Engineer: The target is GTP diphosphokinase from Bacilli: MKAHAKAFAAKAHDGQTRKSSAEPYITHPIRVAERLEASGCSEEVICAGYLHDVVEDTLVEIEDITEHFGEHIAQIVAAHTEDKSKSWHERKQHTIDTIRTASKEVKYLIVADKLDNLLELEKELSEQGDNVWRHFNAGFDEQKWYNESIAMNMEKGLASEDRPGFFHDFQKAVKRVFGE

The starting design is a 66-residue minibinder: MLLDWSPAELLKRFYKKVRRLAKNGEEASAEEIARLIAILRAQHPDFRDFTADGAQIRRFRRLANR

Here is the predicted structure of the unmutated complex.
Amino acid sequence: MKAHAKAFAAKAHDGQTRKSSAEPYITHPIRVAERLEASGCSEEVICAGYLHDVVEDTLVEIEDITEHFGEHIAQIVAAHTEDKSKSWHERKQHTIDTIRTASKEVKYLIVADKLDNLLELEKELSEQGDNVWRHFNAGFDEQKWYNESIAMNMEKGLASEDRPGFFHDFQKAVKRVFGE
Amino acid sequence: MLLDWSPAELLKRFYKKVRRLAKNGEEASAEEIARLIAILRAQHPDFRDFTADGAQIRRFRRLANR
Repeated sequence: MKAHAKAFAAKAHDGQTRKSSAEPYITHPIRVAERLEASGCSEEVICAGYLHDVVEDTLVEIEDITEHFGEHIAQIVAAHTEDKSKSWHERKQHTIDTIRTASKEVKYLIVADKLDNLLELEKELSEQGDNVWRHFNAGFDEQKWYNESIAMNMEKGLASEDRPGFFHDFQKAVKRVFGE
Repeated sequence: MLLDWSPAELLKRFYKKVRRLAKNGEEASAEEIARLIAILRAQHPDFRDFTADGAQIRRFRRLANR
């Protein structure tokens, strides 16, 4: 199942690049899925890691995910998928609201995704300085608000034994990039 | 190859996504449309000449916004 999800996502994203690094877009979902796998997440969560942007950013629809991977994987992907017709702030507020009450599977996906994005941002800041903020629709203050809000809400309703090590990595990264 | 959609199916999906992006009376952003054009160009030779310039973006918006 994992190899199929990886190949499907690679094809769906073919032709797309990461905004700041010009790497193939697929490198981001691969890193997300690999982090989930290294943490011992289920095969369904790992597959959702590979697939998490295909509906949002490609010509794939959620029904394609259901057909190829089943309802459970499709529900995890759907829970992560933003409504692009909304403003930046509305989309991020929806994600904050979602992660507060989400299943552990959806929490794992959201945090693994945000950690990968934040580590990429941290790397770019170290190489290019504050000019990096010109690449984002929202500046430092709104990015800080969003990432801190995810960190604040991600563990609500989640037992301590269900909190992966990368949740701690995310908290540290938020502090390194935005903290005082 | 994994997604073996015909050129007609690719275009149908493209316009569906462009229409969905144009919600709340706002047109789909040029940036979002350009990302979808990159996929079309990668997935079928029929789209090799598609560009993300302003004239092409305006044309796609008109065709999707019916």

How does it sit?

Analyst: Every structure and binding change here is computed by a model judging predicted interfaces; none is measured. The binder lays an opening loop and two helices against a site made mostly of target loops. Its Trp5, Lys17 and Ile39 surround target Leu59, while its Arg13, Lys17 and Arg35 form salt bridges with target Asp64, Glu61 and Asp57, respectively.

Engineer: What do p.Arg13Val, p.Arg20Ile and p.Arg35Gln do to the binder?

Analyst: These arginines pair with target Asp64, Glu61 and Asp57. Computed binding goes down sharply. Val13 touches target Leu59 and Glu61, Ile20 meets target Lys84, and Gln35 hydrogen-bonds to target Thr17's backbone. That probably cannot repay three lost salt bridges.

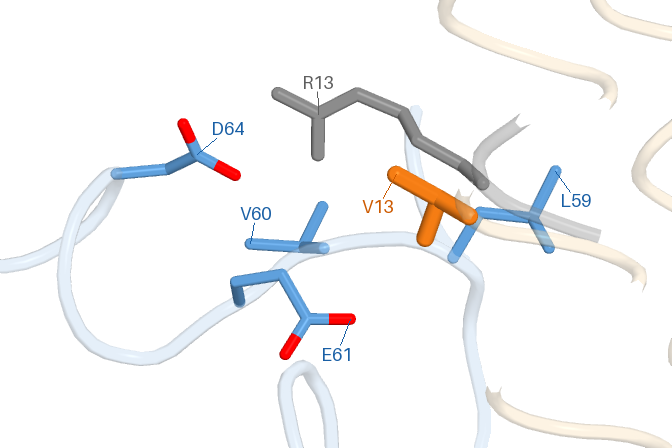
The mutation p.Arg13Val, old side chain gray and new orange, with target Leu59, Glu61 and Asp64 in blue. These views use one predicted model apiece and draw its polar contacts as dashes; the description keeps to bonds found in a majority of the models.

Engineer: And p.Leu10Arg, p.Lys17Arg and p.Glu32Arg?

Analyst: Leu10 and Glu32 graze target Leu59 and Lys84. Lys17 lies against target Leu59 and hydrogen-bonds to the target backbone at Val55, Thr58 and Val60. This variant is far less likely to bind, by the model. Arg17 keeps those bonds but loses the packing, while Arg10 and Arg32 approach target Lys11 and Lys84, suggesting charge repulsion.

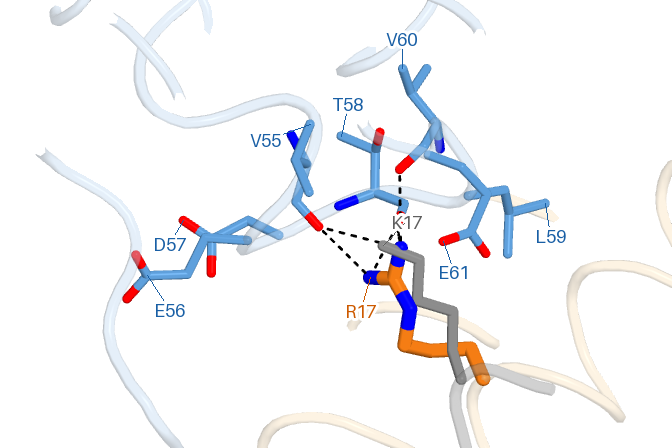
The mutation p.Lys17Arg beside target Val55 through Glu61.

Engineer: What about p.Ala38Lys, p.Ile39Phe and p.Leu40Gln?

Analyst: Ala38 has no stable contact, Ile39 rests on target Thr58 and Leu59, and Leu40 brushes the latter. Computed binding falls steeply. Phe39 trades target Leu59 for Gln16, Gln40 meets that leucine, and Lys38 stays unengaged. A bulky ring and a polar amide may cover this hydrophobic spot poorly.

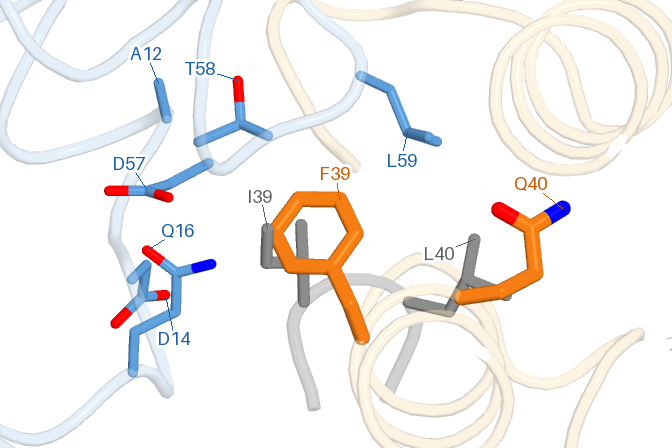
The mutations p.Ile39Phe and p.Leu40Gln with target Gln16, Thr58 and Leu59.

Engineer: How do p.Trp5Phe, p.Arg13Ile and p.Leu21Gln fare?

Analyst: Trp5 covers target Leu59 and Val60, Arg13 holds target Asp64 and Leu59's backbone, and Leu21 touches target Lys84. Computed binding drops far, and the binder cannot be placed reliably. Losing both hydrophobic cover and arginine's polar bonds is a plausible cause.

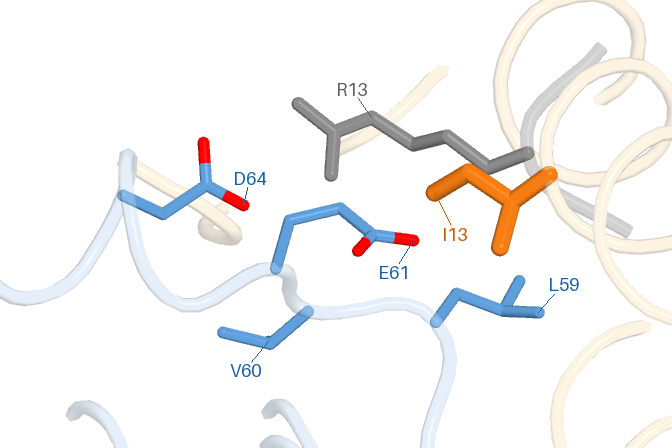
The mutation p.Arg13Ile, overlaid on the earlier pose, near target Leu59 and Asp64.

Engineer: Take p.Leu10Val, p.Arg13Gly and p.Ile39Phe.

Analyst: All three original residues touch target Leu59, Leu10 only faintly. By the model, binding becomes much less likely, with no dependable pose. Glycine cannot form the salt bridge and may also loosen the first helix.

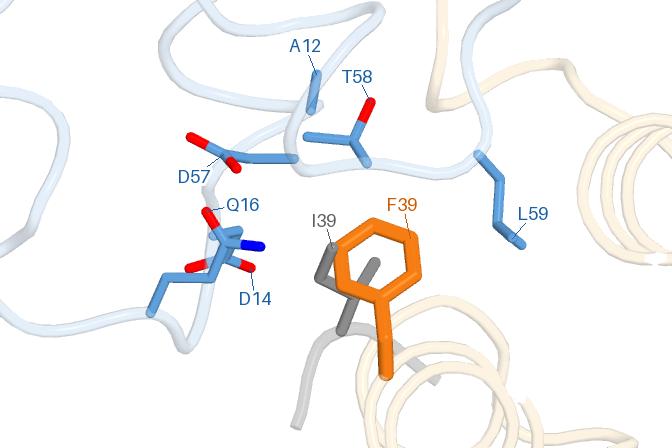
The mutation p.Ile39Phe with target Gln16, Thr58 and Leu59.

Engineer: And p.Leu10Ile, p.Arg13Gln and p.Phe14Tyr?

Analyst: Leu10 and Phe14 skim target Leu59, whose backbone Arg13 bonds to. Computed binding goes down heavily, and the placement is again uncertain. Glutamine can hydrogen-bond but lacks the charge that presumably suits target Asp64, though its effect is not isolated.

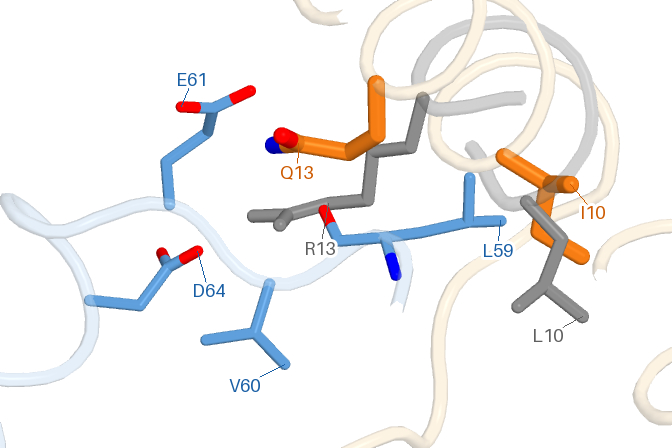
The mutations p.Arg13Gln and p.Leu10Ile near target Leu59 and Asp64.

Engineer: What happens with p.Phe14Ile, p.Lys17Tyr and p.Ala42Gln?

Analyst: Lys17 grips the target loop around Leu59, which Phe14 grazes; Ala42 brushes target Asp14 and Gly15. There is a large fall in computed binding. Ile14 and Tyr17 both contact target Leu59, but lysine's backbone bonds vanish, the pose shifts, and binder Arg20 and Arg35 lose their salt bridges. A ring apparently cannot replace an amine that bonds to several backbone oxygens. The start remains the running best.

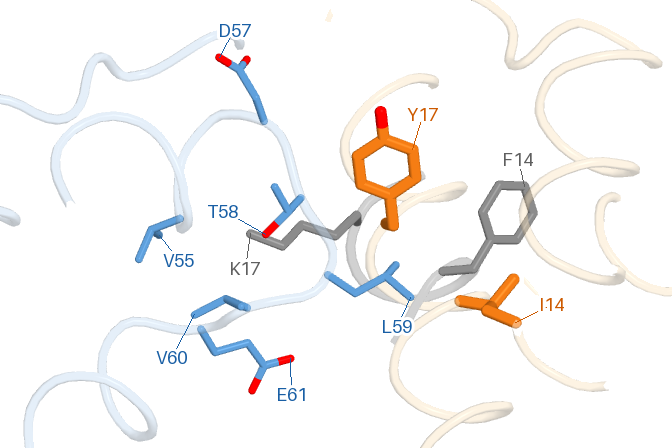
The mutations p.Lys17Tyr and p.Phe14Ile with target Val55, Thr58, Leu59 and Glu61.

Engineer: What about p.Leu2Phe, p.Arg20Thr and p.Ile39Val?

Analyst: Leu2 grazes target Lys11, Arg20 pairs with target Glu61, and Ile39 rests on target Thr58 and Leu59. Computed binding goes up, making this the running best. Phe2 skims target Ala7, Thr20 meets target Lys84 and Ser85, and Val39 fits against target Gln16 and Leu59. Binder Lys16 now pairs with target Glu61, and binder Asn24 bonds to target Lys84's backbone. Fuller engagement of that loop may help, but no single mutation can take the credit.

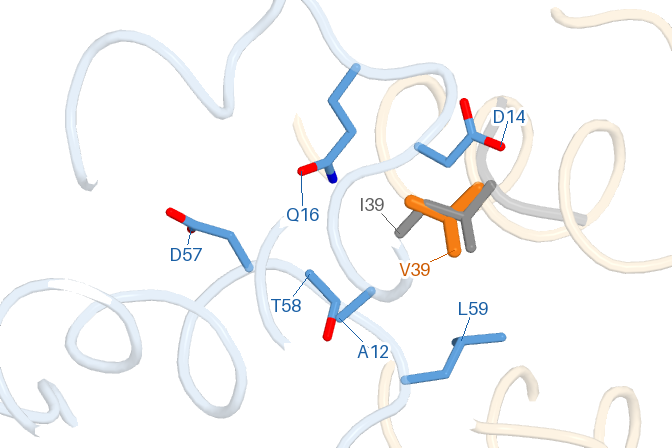
The mutation p.Ile39Val with target Gln16, Thr58 and Leu59.

Engineer: From there, p.Lys23Glu, p.Asn24Ser and p.Glu26Asp?

Analyst: Lys23 and Asn24 touch target Ser85, Asn24 also makes that backbone bond, and Glu26 has no lasting partner. Computed binding is essentially unchanged, so the running best stands. Glu23 and Ser24 still touch the serine, and Asp26 pairs with target Arg91, perhaps offsetting the lost hydrogen bond.

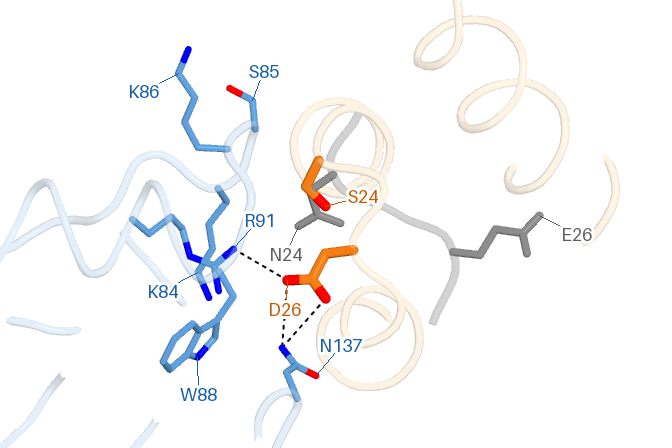
The mutations p.Asn24Ser and p.Glu26Asp with target Lys84, Ser85 and Arg91.

Engineer: And p.Thr20Arg, p.Glu31Ala and p.Gln43His?

Analyst: Thr20 lies against target Lys84 and Ser85, Glu31 pairs with target Lys19, and Gln43 bonds to target Lys11's backbone. The variant is more likely to bind, by the model, and becomes the running best. Arg20 now pairs with target Asp83 and hydrogen-bonds to Ser85. His43 keeps the backbone bond and adds packing against that lysine. Together these may outweigh the salt bridge Ala31 gives up.

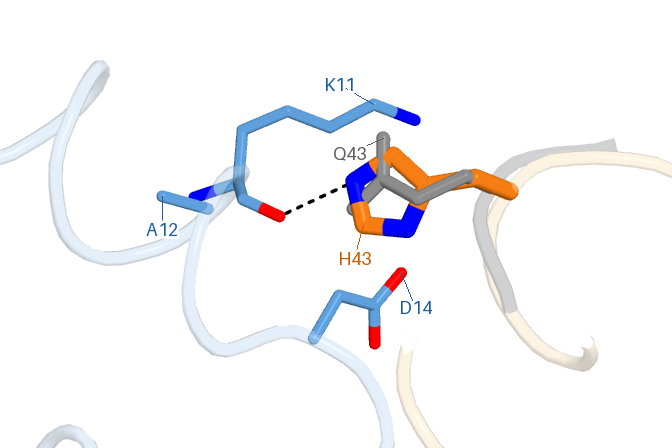
The mutation p.Gln43His with target Lys11, Ala12 and Asp14.

Engineer: How about p.Lys16Arg, p.Ala28Thr and p.Asp53Ser?

Analyst: Lys16 leans on target Glu61; the others have no stable contact. Computed binding goes down. Thr28 reaches target Asn137 and Ser53 stays free. Binder Arg16 and Arg20 both pair with target Glu61, and Arg20 leaves target Asp83, possibly a poor exchange.

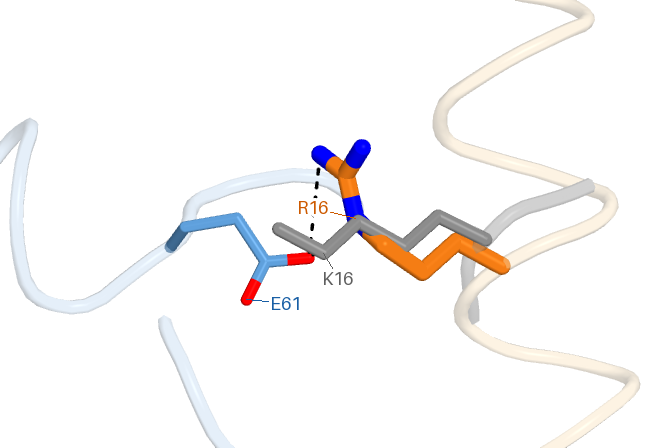
The mutation p.Lys16Arg beside target Glu61.

Engineer: What do p.Arg20Thr, p.Ala28Thr and p.Ala31Glu give?

Analyst: Arg20 holds target Asp83 and Ser85, while neither alanine engages. Computed binding stays about level, and the running best is kept. Thr20 returns to target Lys84 and Ser85, Glu31 regains target Lys19, and Thr28 finds no partner. Undoing two of the three recently adopted mutations costs little, hinting that binder His43 matters, although Thr28 clouds the comparison.

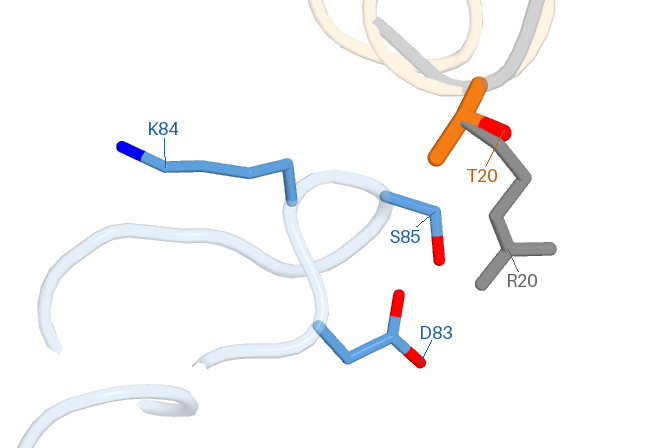
The mutation p.Arg20Thr with target Asp83, Lys84 and Ser85.

Engineer: Consider p.Phe2Ser, p.Trp5His and p.Arg13Met.

Analyst: Phe2 now nestles against target His4, Ala7 and Phe8, while Trp5 and Arg13 retain their starting contacts. The model makes binding far less likely and finds no trustworthy pose. The opening loop probably loses too much hydrophobic surface, and methionine cannot form a salt bridge.

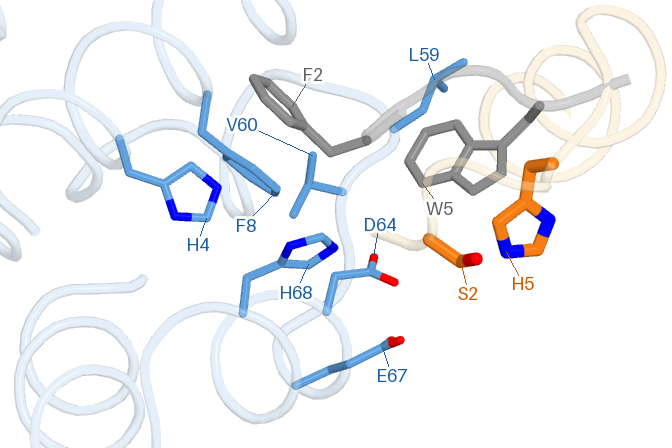
The mutations p.Trp5His and p.Phe2Ser, overlaid on the earlier pose, with target His4, Phe8, Leu59 and Val60.

Engineer: And p.Asn24Trp, p.Leu40Val and p.His43Tyr?

Analyst: Asn24 bonds to the target backbone at Lys84 and Lys86, Leu40 presses on target Leu59, and His43 holds target Lys11. Computed binding goes down sharply. Trp24 has no stable contact, Val40 hardly reaches the leucine, and Tyr43 bonds to target Ala12's backbone instead. Lost hydrogen bonds and thinner packing likely both contribute.

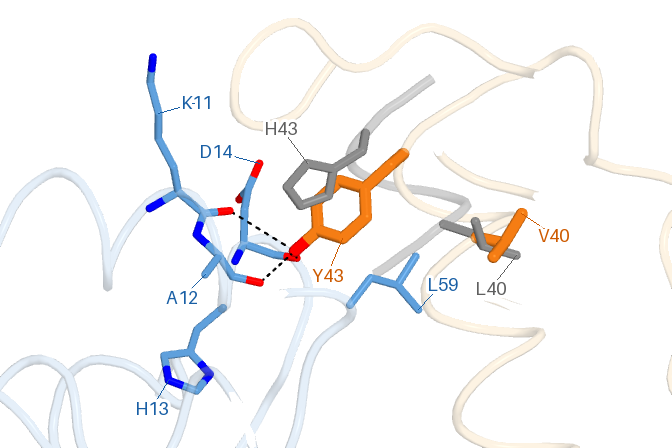
The mutations p.His43Tyr and p.Leu40Val with target Lys11, Ala12 and Leu59.

Engineer: What about p.Leu3Gln, p.Leu21Phe and p.Glu32Ala?

Analyst: Leu3 sits against target Phe8, Lys11 and Ala12. Leu21 touches target Lys84, with which Glu32 pairs. This variant is less likely to bind, by the model. Phe21 and Ala32 touch that lysine without a salt bridge, Gln3 disengages, and binder Trp5 loses its packing, suggesting that the opening loop lifts away.

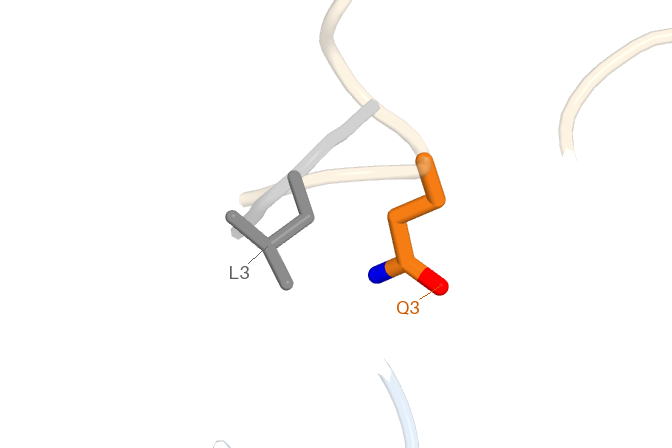
The mutation p.Leu3Gln, with the old binder overlaid on the new pose and no target residue close enough to draw.

Engineer: And p.Leu3Tyr, p.Arg35Lys and p.Leu40Tyr?

Analyst: Leu3 occupies that same patch, Arg35 holds target Gln16 and Asp57, and Leu40 contacts target Leu59. Computed binding falls a long way. Tyr3 loses the patch and Tyr40 only grazes the leucine. Lys35 keeps both partners but sits near the like charge of target Lys84. The tyrosines may be too bulky or polar for these sites.

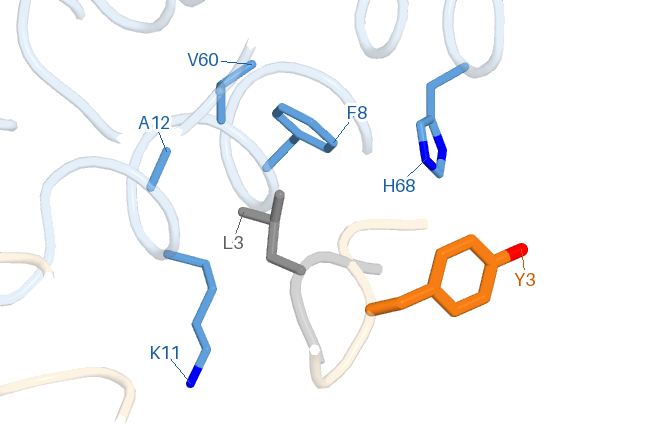
The mutation p.Leu3Tyr with target Phe8, Lys11 and Ala12.

Engineer: Which design is best overall?

Analyst: The one with this sequence: MFLDWSPAELLKRFYKKVRRLAKNGEEASAAEIARLIAVLRAHHPDFRDFTADGAQIRRFRRLANR

It carries p.Leu2Phe, p.Glu31Ala, p.Ile39Val and p.Gln43His, with position 20 back to arginine. Its computed binding is far above the start's, and its interface is confidently predicted.

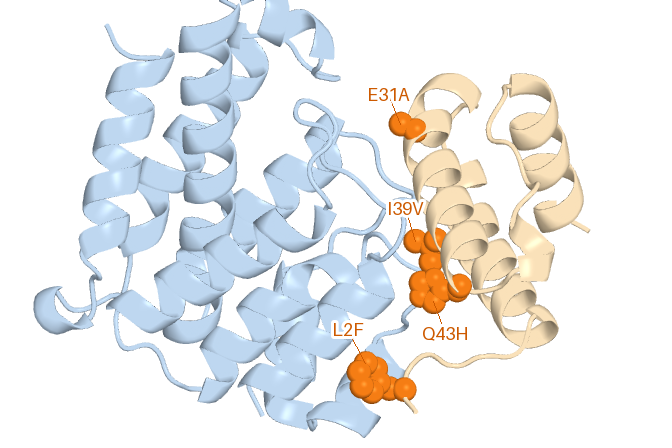
The final complex, target pale blue and binder pale orange, with side chains that differ from the start as orange spheres.

Engineer: What does this target want from a binder?

Analyst: The mutations come in groups, so individual preferences are inferences. The predictions favor hydrophobic Phe2 and Leu3 against the target helix around Phe8, and Trp5, Phe14, Val39 and Leu40 around target Leu59. They favor positive side chains along the target's acidic stretch: Arg13 at target Asp64, Arg35 at target Asp57, and Lys17 on the loop backbone between them. At the edges, binder Asn24 and His43 supply hydrogen bonds to the target backbone, Glu32 complements target Lys84, and position 20 accepts arginine or threonine.

They disfavor replacing binder Arg13 or Lys17, making the opening loop more polar, putting aromatic rings at positions 39 or 40, and adding positive charge beside target Lys11 or Lys84.